User: Which surface does this minibinder cover on its target, an SRPBCC family protein from Pseudomonadota?

Target: MKEAQVNREIAINRPIDEVWKVLAVDFDTAYEWMTLIPHSFAKEGKPVENASVEGRVCVLTNKGPSGLVADETITRFDEKNYELDVSVETKNSPPGFPVKKSLSQFKLSPSVGGGTTVNFTANMELNALGGVLSPVVKKMTGSQFEQMLKDLKIYMEKGGHLAKGAVA

Starting binder: SKKLEKKLIRLIRKKFKKSDPKEVDKLISFVERKAGIMSPEKAKDFLEIGIEVVELVKGLSVKWVLNFFMFIFIMVNLEDDEPDDFN

This is the structural model for those sequences.
């Protein structure tokens, strides 16, 4: 079994509680800010303490939930320290898809100058194909995680979360 | 882009010259078909990553390399609104 780690970080010029609400509390509506996914929805099940949902399904193609999806379960929800751990399993993938499971870890902290730093780490479990080609897998997934963080930044700095009435 | 496509096809044929020709042809056909339906910018990315893969691969069957090219195609096209060819 081969493992790979990717880390990316971004500064968002919004208060930390607003970023936490979009990223962790409103977990199942990720499609509202992630340009890389057409749809997401809440999983039914028992959430870990203080989490609003057990997890989410992120639909990755235009074939809906029967196609390629990321099946995501919240395994740690620490609102005091702004830490979110998500166990991710890829489902309905082609046989050669190199990432089977990963642990995604988000950590928020105050930025110098008043915004929020979002740190993201993916700890990926690779199959044999992914292990042989791990430099390519890390490069491609790293680029996608970077885009995800940029999407969150753009959405929130334009006030997308306020326009939707997400904050009550 | 046609230059990169020809380079990738030559590398595939060289790397897998002892492999089942039908499986090699499937990989080559996939490359030709997918490169032909993408924008020039995305086709360039797809072909460049594909070249890197063929240069790195050791001990993998051509069938598994084709499966990895499917992954490359998916990742290059994640930002497309409706890429019907992902499957």
């Amino acid at each position: 079994m081969k493992e790979a780690q990717v880390n990316r970080e971004i500064a968002i010029n919004r208060p930390i509680d607003e970023v936490w609400k979009v990223l962790a509390v409103d977990f199942d509506t990720a499609y509202e800010w992630m340009t890389l996914i057409p749809h997401s929805f809440a999983k039914e099940g028992k959430p870990v303490e203080n989490a609003s949902v057990e997890g989410r399904v992120c639909v990755l193609t235009n074939k809906g939930p029967s196609g390629l999806v990321a099946d995501e379960t919240i395994t740690r929800f620490d609102e005091k320290n702004y830490e979110l751990d998500v166990s991710v399993e890829t489902k309905n993938s082609p046989p050669g898809f190199p990432v089977k499971k990963s642990l995604s870890q988000f950590k928020l902290s105050p930025s110098v100058g008043g915004g929020t730093t979002v740190n993201f780490t993916a700890n990926m479990e690779l199959n044999a194909l992914g292990g042989v080609l791990s430099p390519v897998v890390k490069k491609m997934t790293g680029s996608q995680f970077e885009q995800m963080l940029k999407d969150l930044k753009i959405y929130m700095e334009k006030g997308g979360h306020l326009a939707k009435g997400a904050v009550a | 882009s046609k230059k990169l496509e020809k380079k990738l096809i030559r590398l595939i044929r060289k790397k897998f010259k002892k492999s089942d020709p039908k499986e090699v042809d499937k990989l080559i056909s996939f490359v030709e078909r997918k490169a032909g339906i993408m924008s020039p910018e995305k086709a360039k990315d797809f072909l460049e990553i594909g070249i890197e893969v063929v240069e790195l691969v050791k001990g993998l069957s051509v069938k598994w390399v084709l499966n990895f090219f499917m992954f490359i195609f998916i990742m290059v096209n994640l930002e497309d609104d409706e890429p019907d060819d992902f499957n």

Reply: It covers a largely hydrophobic helical stretch, target Leu129 to Gln144, and neighbouring loops. All structures and binding outcomes here come from computation, not experiment. Each step makes substitutions in the incumbent, the best binder so far.

User: Binder Phe68 rests against target Pro98, Leu129, Leu133, Val136 and Val137, and binder Leu78 against target Gln144. Does Phe68Asp/Leu78Tyr make the association less stable?

Reply: Yes, it is predicted to be far less stable, and no reliable pose emerges. A charge facing this hydrophobic patch is probably costly, though the tyrosine may contribute.

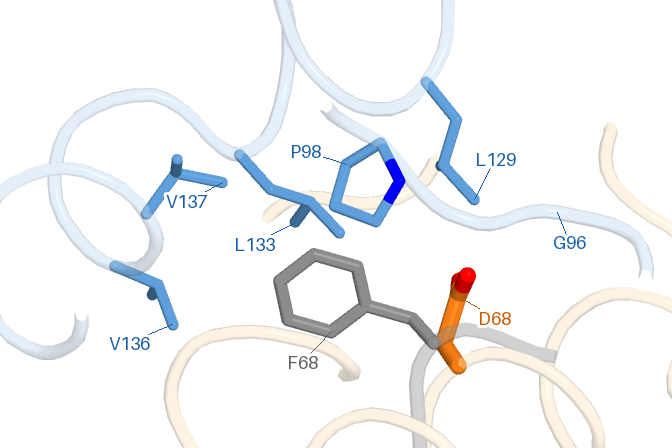
Phe68Asp, old side chain gray and new orange, with target residues including Leu133 and Val137 in blue. Here and below, any dashes link polar atoms that lie close in one sampled model; the description keeps to bonds found in a majority of the models.

User: Binder Ile72 touches target Met140. Does Ile72Trp outperform the incumbent?

Reply: No, it is predicted to underperform badly. Its placement is uncertain, but tryptophan is probably too bulky here.

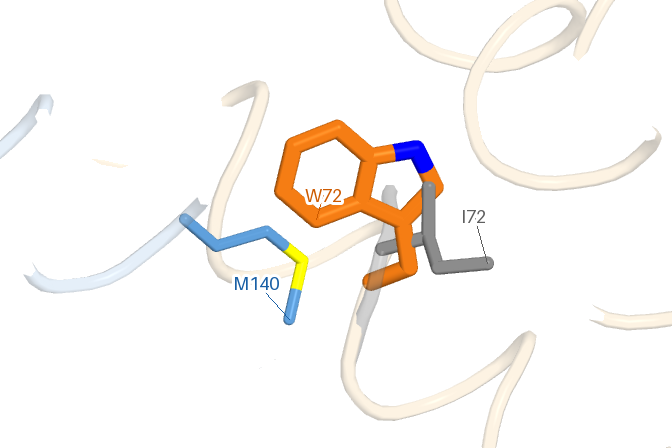
Ile72Trp beside target Met140.

User: Binder Phe71 meets target Phe97, Pro98 and Met140, beside the patch under binder Phe68. Summarise the binding consequence of Phe68Leu/Phe71Met.

Reply: Reduced predicted binding, without a dependable pose. These side chains may fill the space less well than the rings.

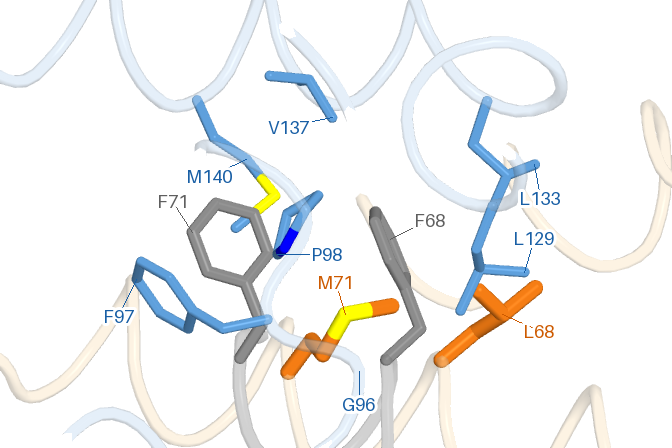
Phe68Leu/Phe71Met near target Phe97, Pro98, Leu133 and Met140.

User: Binder Asn67 lies on target Gly96, and binder Asp84 grazes target Asn62. Does Asn67Leu/Asp84Glu destabilise the complex?

Reply: No, modelled stability is about the same. The leucine only brushes target Pro95 and Gly96, and the glutamate makes no lasting contact, suggesting both are peripheral.

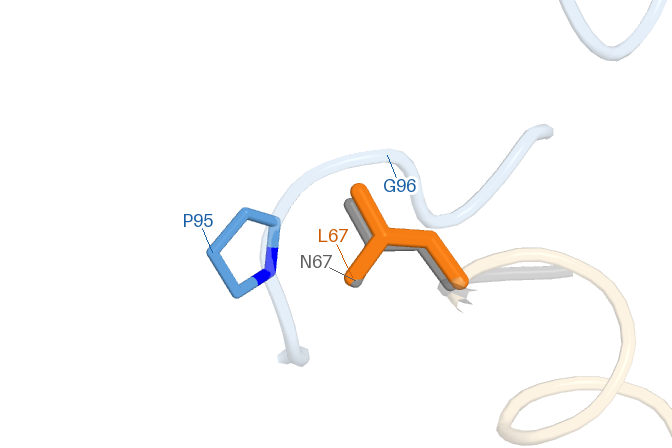
Asn67Leu beside target Pro95 and Gly96.

User: Does Phe71Ala/Asn87Asp beat the incumbent? It removes the ring on target Phe97 and alters the binder's unengaged terminus.

Reply: No, it is expected to bind less well. The pose is unresolved, but lost hydrophobic packing seems the likelier cause.

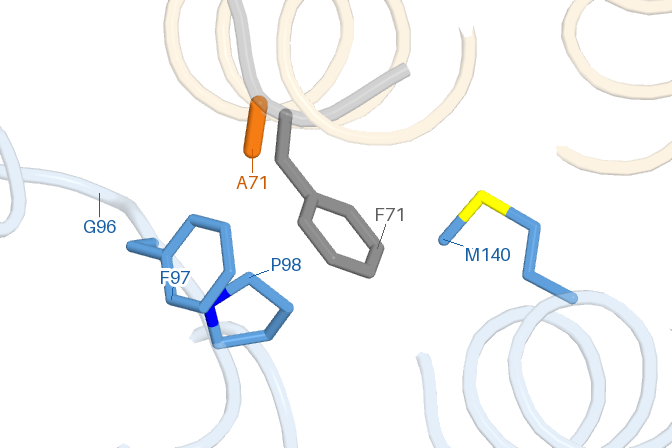
Phe71Ala with target Phe97, Pro98 and Met140.

User: Binder Val53 contacts target Leu133 and Val136, and binder Glu79 contacts target Leu36. What does Val53Ile/Glu79Ile do to binding?

Reply: Predicted binding falls, with no trustworthy pose. Isoleucine at 53 might crowd the target helix, but neither substitution is tested alone.

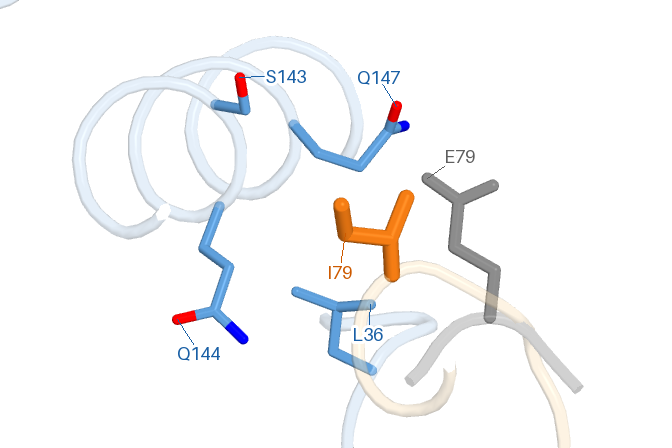
Glu79Ile near target Leu36 and Gln144.

User: Does Leu78Gln, replacing the loop leucine on target Gln144, weaken the association?

Reply: No, the computed association becomes far more stable, making this the incumbent. The glutamine lies against target Leu36 and the binder shifts, bringing its Leu56 onto target Pro135 and its Asp80 onto target Thr61. The gain may owe more to this reseating than to glutamine's own contacts.

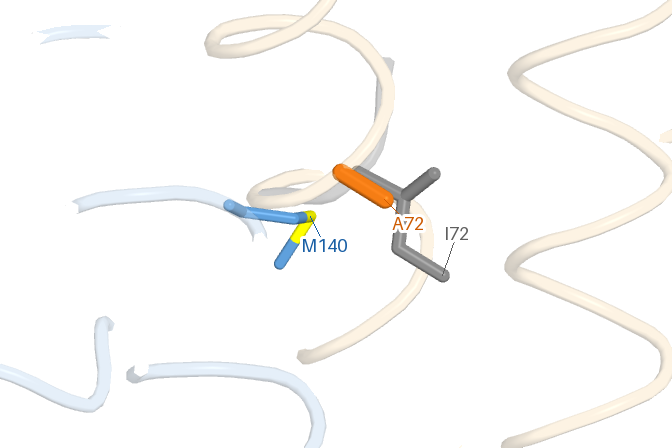
Ile72Ala beside target Met140.

User: Where does Ile72Ala, which shortens the side chain on target Met140, fall in the order, and does it loosen the complex?

Reply: It comes just before Leu78Gln, so its comparison is with the starting binder, and predicted stability is about the same. Alanine still reaches target Met140, suggesting this position tolerates shrinking better than growth. Of these two steps, only Leu78Gln carries forward.

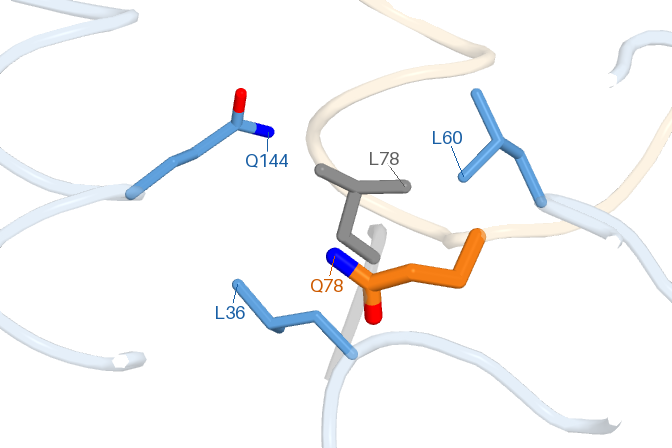
Leu78Gln with target Leu36, Leu60 and Gln144.

User: Binder Lys58 skims target Val132, while binder Phe68 still covers its hydrophobic patch. Summarise the effect of Lys58Gln/Phe68Ser.

Reply: Greatly reduced predicted binding, with no settled pose. This particular incumbent probably relies on the ring's packing.

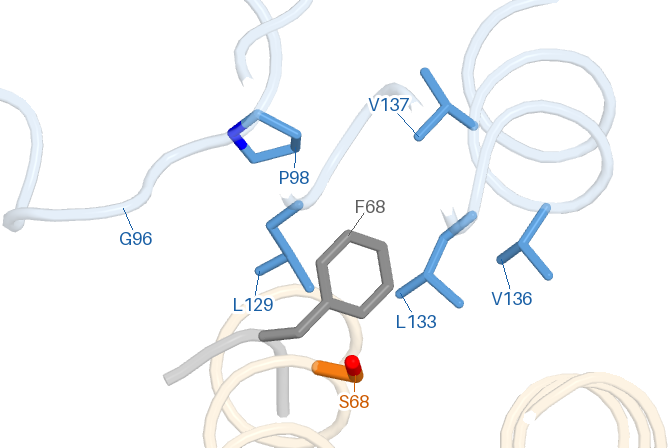
Phe68Ser among target Pro98, Leu129, Leu133 and Val137.

User: Binder Ile49 sits on target Met140, and binder Trp64 on target Leu129. Does Ile49Asn/Trp64Ala make the association less stable?

Reply: No, it is modelled as more stable and becomes the incumbent. The asparagine keeps target Met140 and hydrogen-bonds to target Lys139, while the alanine hardly reaches target Leu129. Binder Phe71 trades target Met140 for Val137. The hydrogen bond plausibly helps, but so might removing tryptophan's bulk.

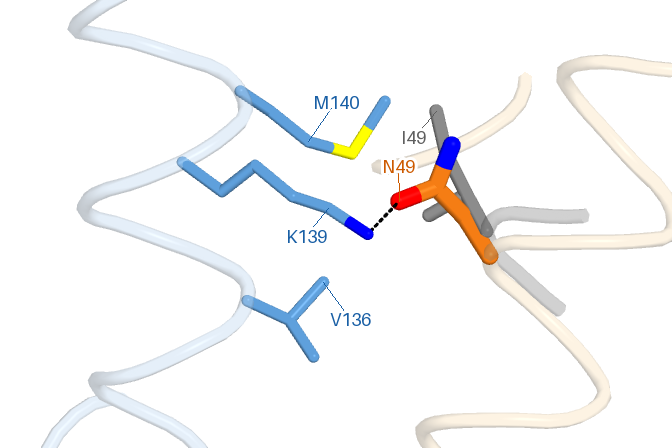
Ile49Asn with target Val136, Lys139 and Met140.

User: Binder Glu82 now forms a salt bridge with target Lys63, and binder Phe68 keeps its patch. Does Phe68Ser/Glu82Arg outperform the incumbent?

Reply: No, they are predicted to perform alike. The serine only grazes target Leu129 and Leu133, and the arginine has no steady partner. The contacts do not explain why losing the ring is tolerated here.

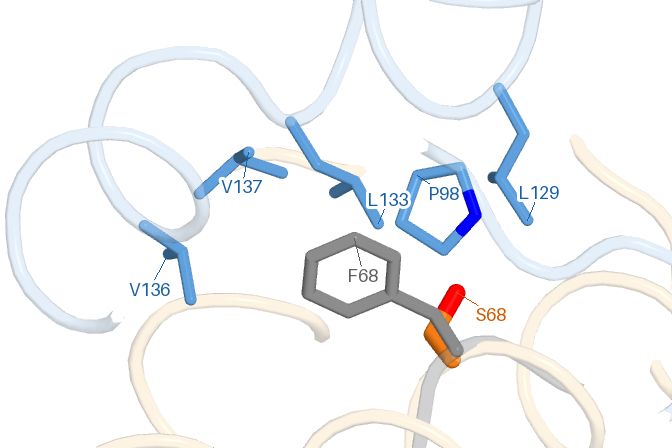
Phe68Ser facing target Leu129, Leu133 and Val136.

User: Binder Gln78 touches target Leu36 and hydrogen-bonds to target Gln144, whereas binder Glu55 has no regular contact. How does Glu55Ser/Gln78Gly affect binding?

Reply: Computed binding is essentially unaltered. The serine stays unengaged, the glycine brushes target Leu60, and binder Glu79 gains a hydrogen bond to target Asn62. The loop may compensate by rearranging.

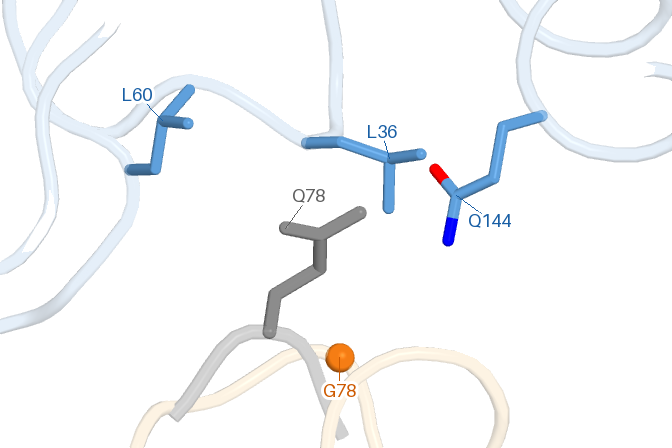
Gln78Gly near target Leu36, Leu60 and Gln144.

User: Binder Val53 leans on target Leu133 and Val136, and binder Leu56 on target Pro135. Does Val53Ala/Leu56Ile destabilise the complex?

Reply: No, predicted stability rises, giving a new incumbent. The alanine makes little contact, but the isoleucine spans target Leu133 and Pro135, and binder Val57 also reaches that leucine. A smaller residue at 53 may let its neighbours settle closer.

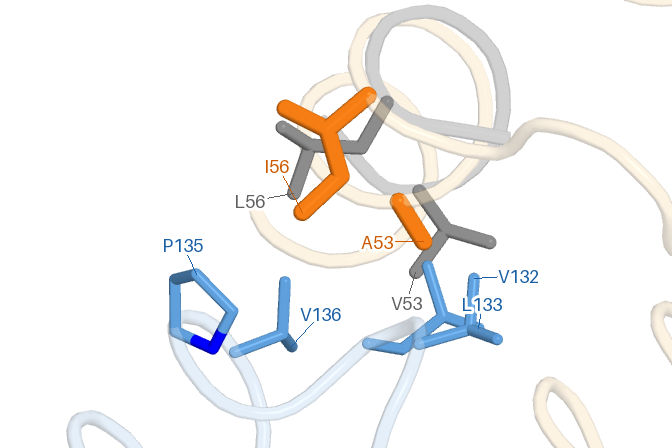
Val53Ala/Leu56Ile with target Leu133, Pro135 and Val136.

User: Binder Asp80 now has no persistent contact. Does Asp80Trp improve on the incumbent?

Reply: No, expected binding is similar. Tryptophan lies against target Thr61, Lys63 and Leu68, but covering these loops apparently adds little.

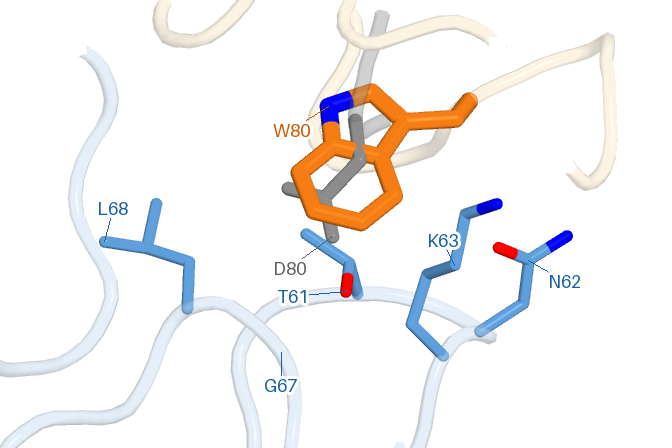
Asp80Trp near target Thr61, Lys63 and Leu68, with the old binder overlaid on the new pose.

User: Binder Glu82 now only skims target Lys63. Summarise the consequence of Glu82Asp.

Reply: Essentially unaltered predicted binding. Aspartate keeps the charge and the same faint contact, which probably explains the tie.

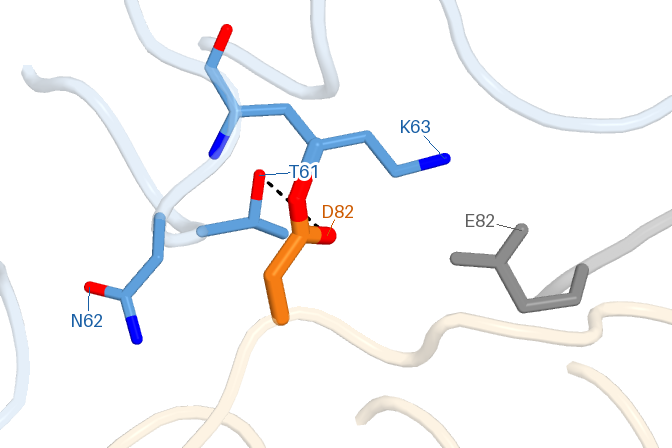
Glu82Asp near target Lys63, with the old binder overlaid on the new pose.

User: Binder Asn49 engages target Lys139 and Met140, and binder Ala53 grazes target Leu133 and Val136. Does Asn49Ile/Ala53Val weaken the association?

Reply: Yes, it is predicted to be less stable. The valine regains its packing, while the isoleucine keeps target Met140 but loses the hydrogen bond. That loss, crowding at 53, or both could be responsible.

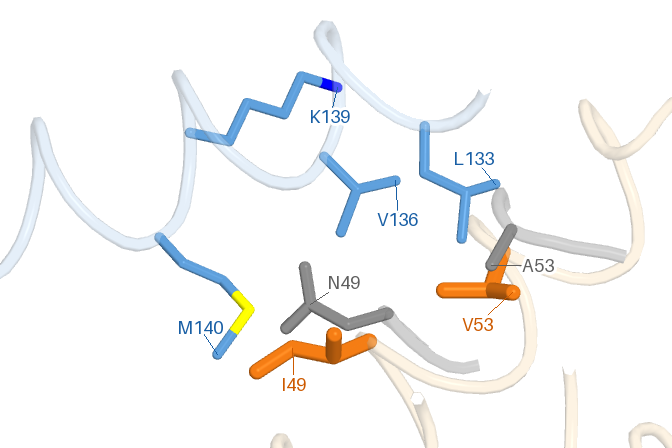
Asn49Ile/Ala53Val with target Leu133, Val136, Lys139 and Met140.

User: Which design ranks best overall?

Reply: The one carrying Ile49Asn/Val53Ala/Leu56Ile/Trp64Ala/Leu78Gln, predicted to bind far better than the start: SKKLEKKLIRLIRKKFKKSDPKEVDKLISFVERKAGIMSPEKAKDFLENGIEAVEIVKGLSVKAVLNFFMFIFIMVNQEDDEPDDFN

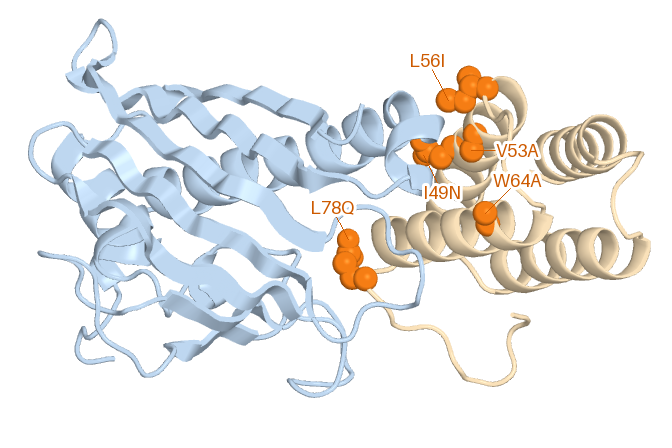
The final complex, target pale blue and binder pale orange, with substituted side chains as orange spheres.

User: What does this target want from a binder?

Reply: The predictions favor a hydrophobic face with polar partners for target Lys139, supplied by binder Asn49 and Glu52. Binder Ile56, Val57, Leu60 and Phe68 gather around target Leu133. Binder Phe71 and Ile74 cover target Phe97, and binder Ile72 and Met75 meet target Met140.

On the binder, they favor a small residue at 53 paired with isoleucine at 56, and glutamine over leucine at 78, the only gain traced to a single substitution. Aromatic rings at 68 and 71 are the safer choice, although one background tolerates serine at 68. They disfavor great bulk at 72 and probably a charge at 68, while changes to the tail at 80 to 84 offer little.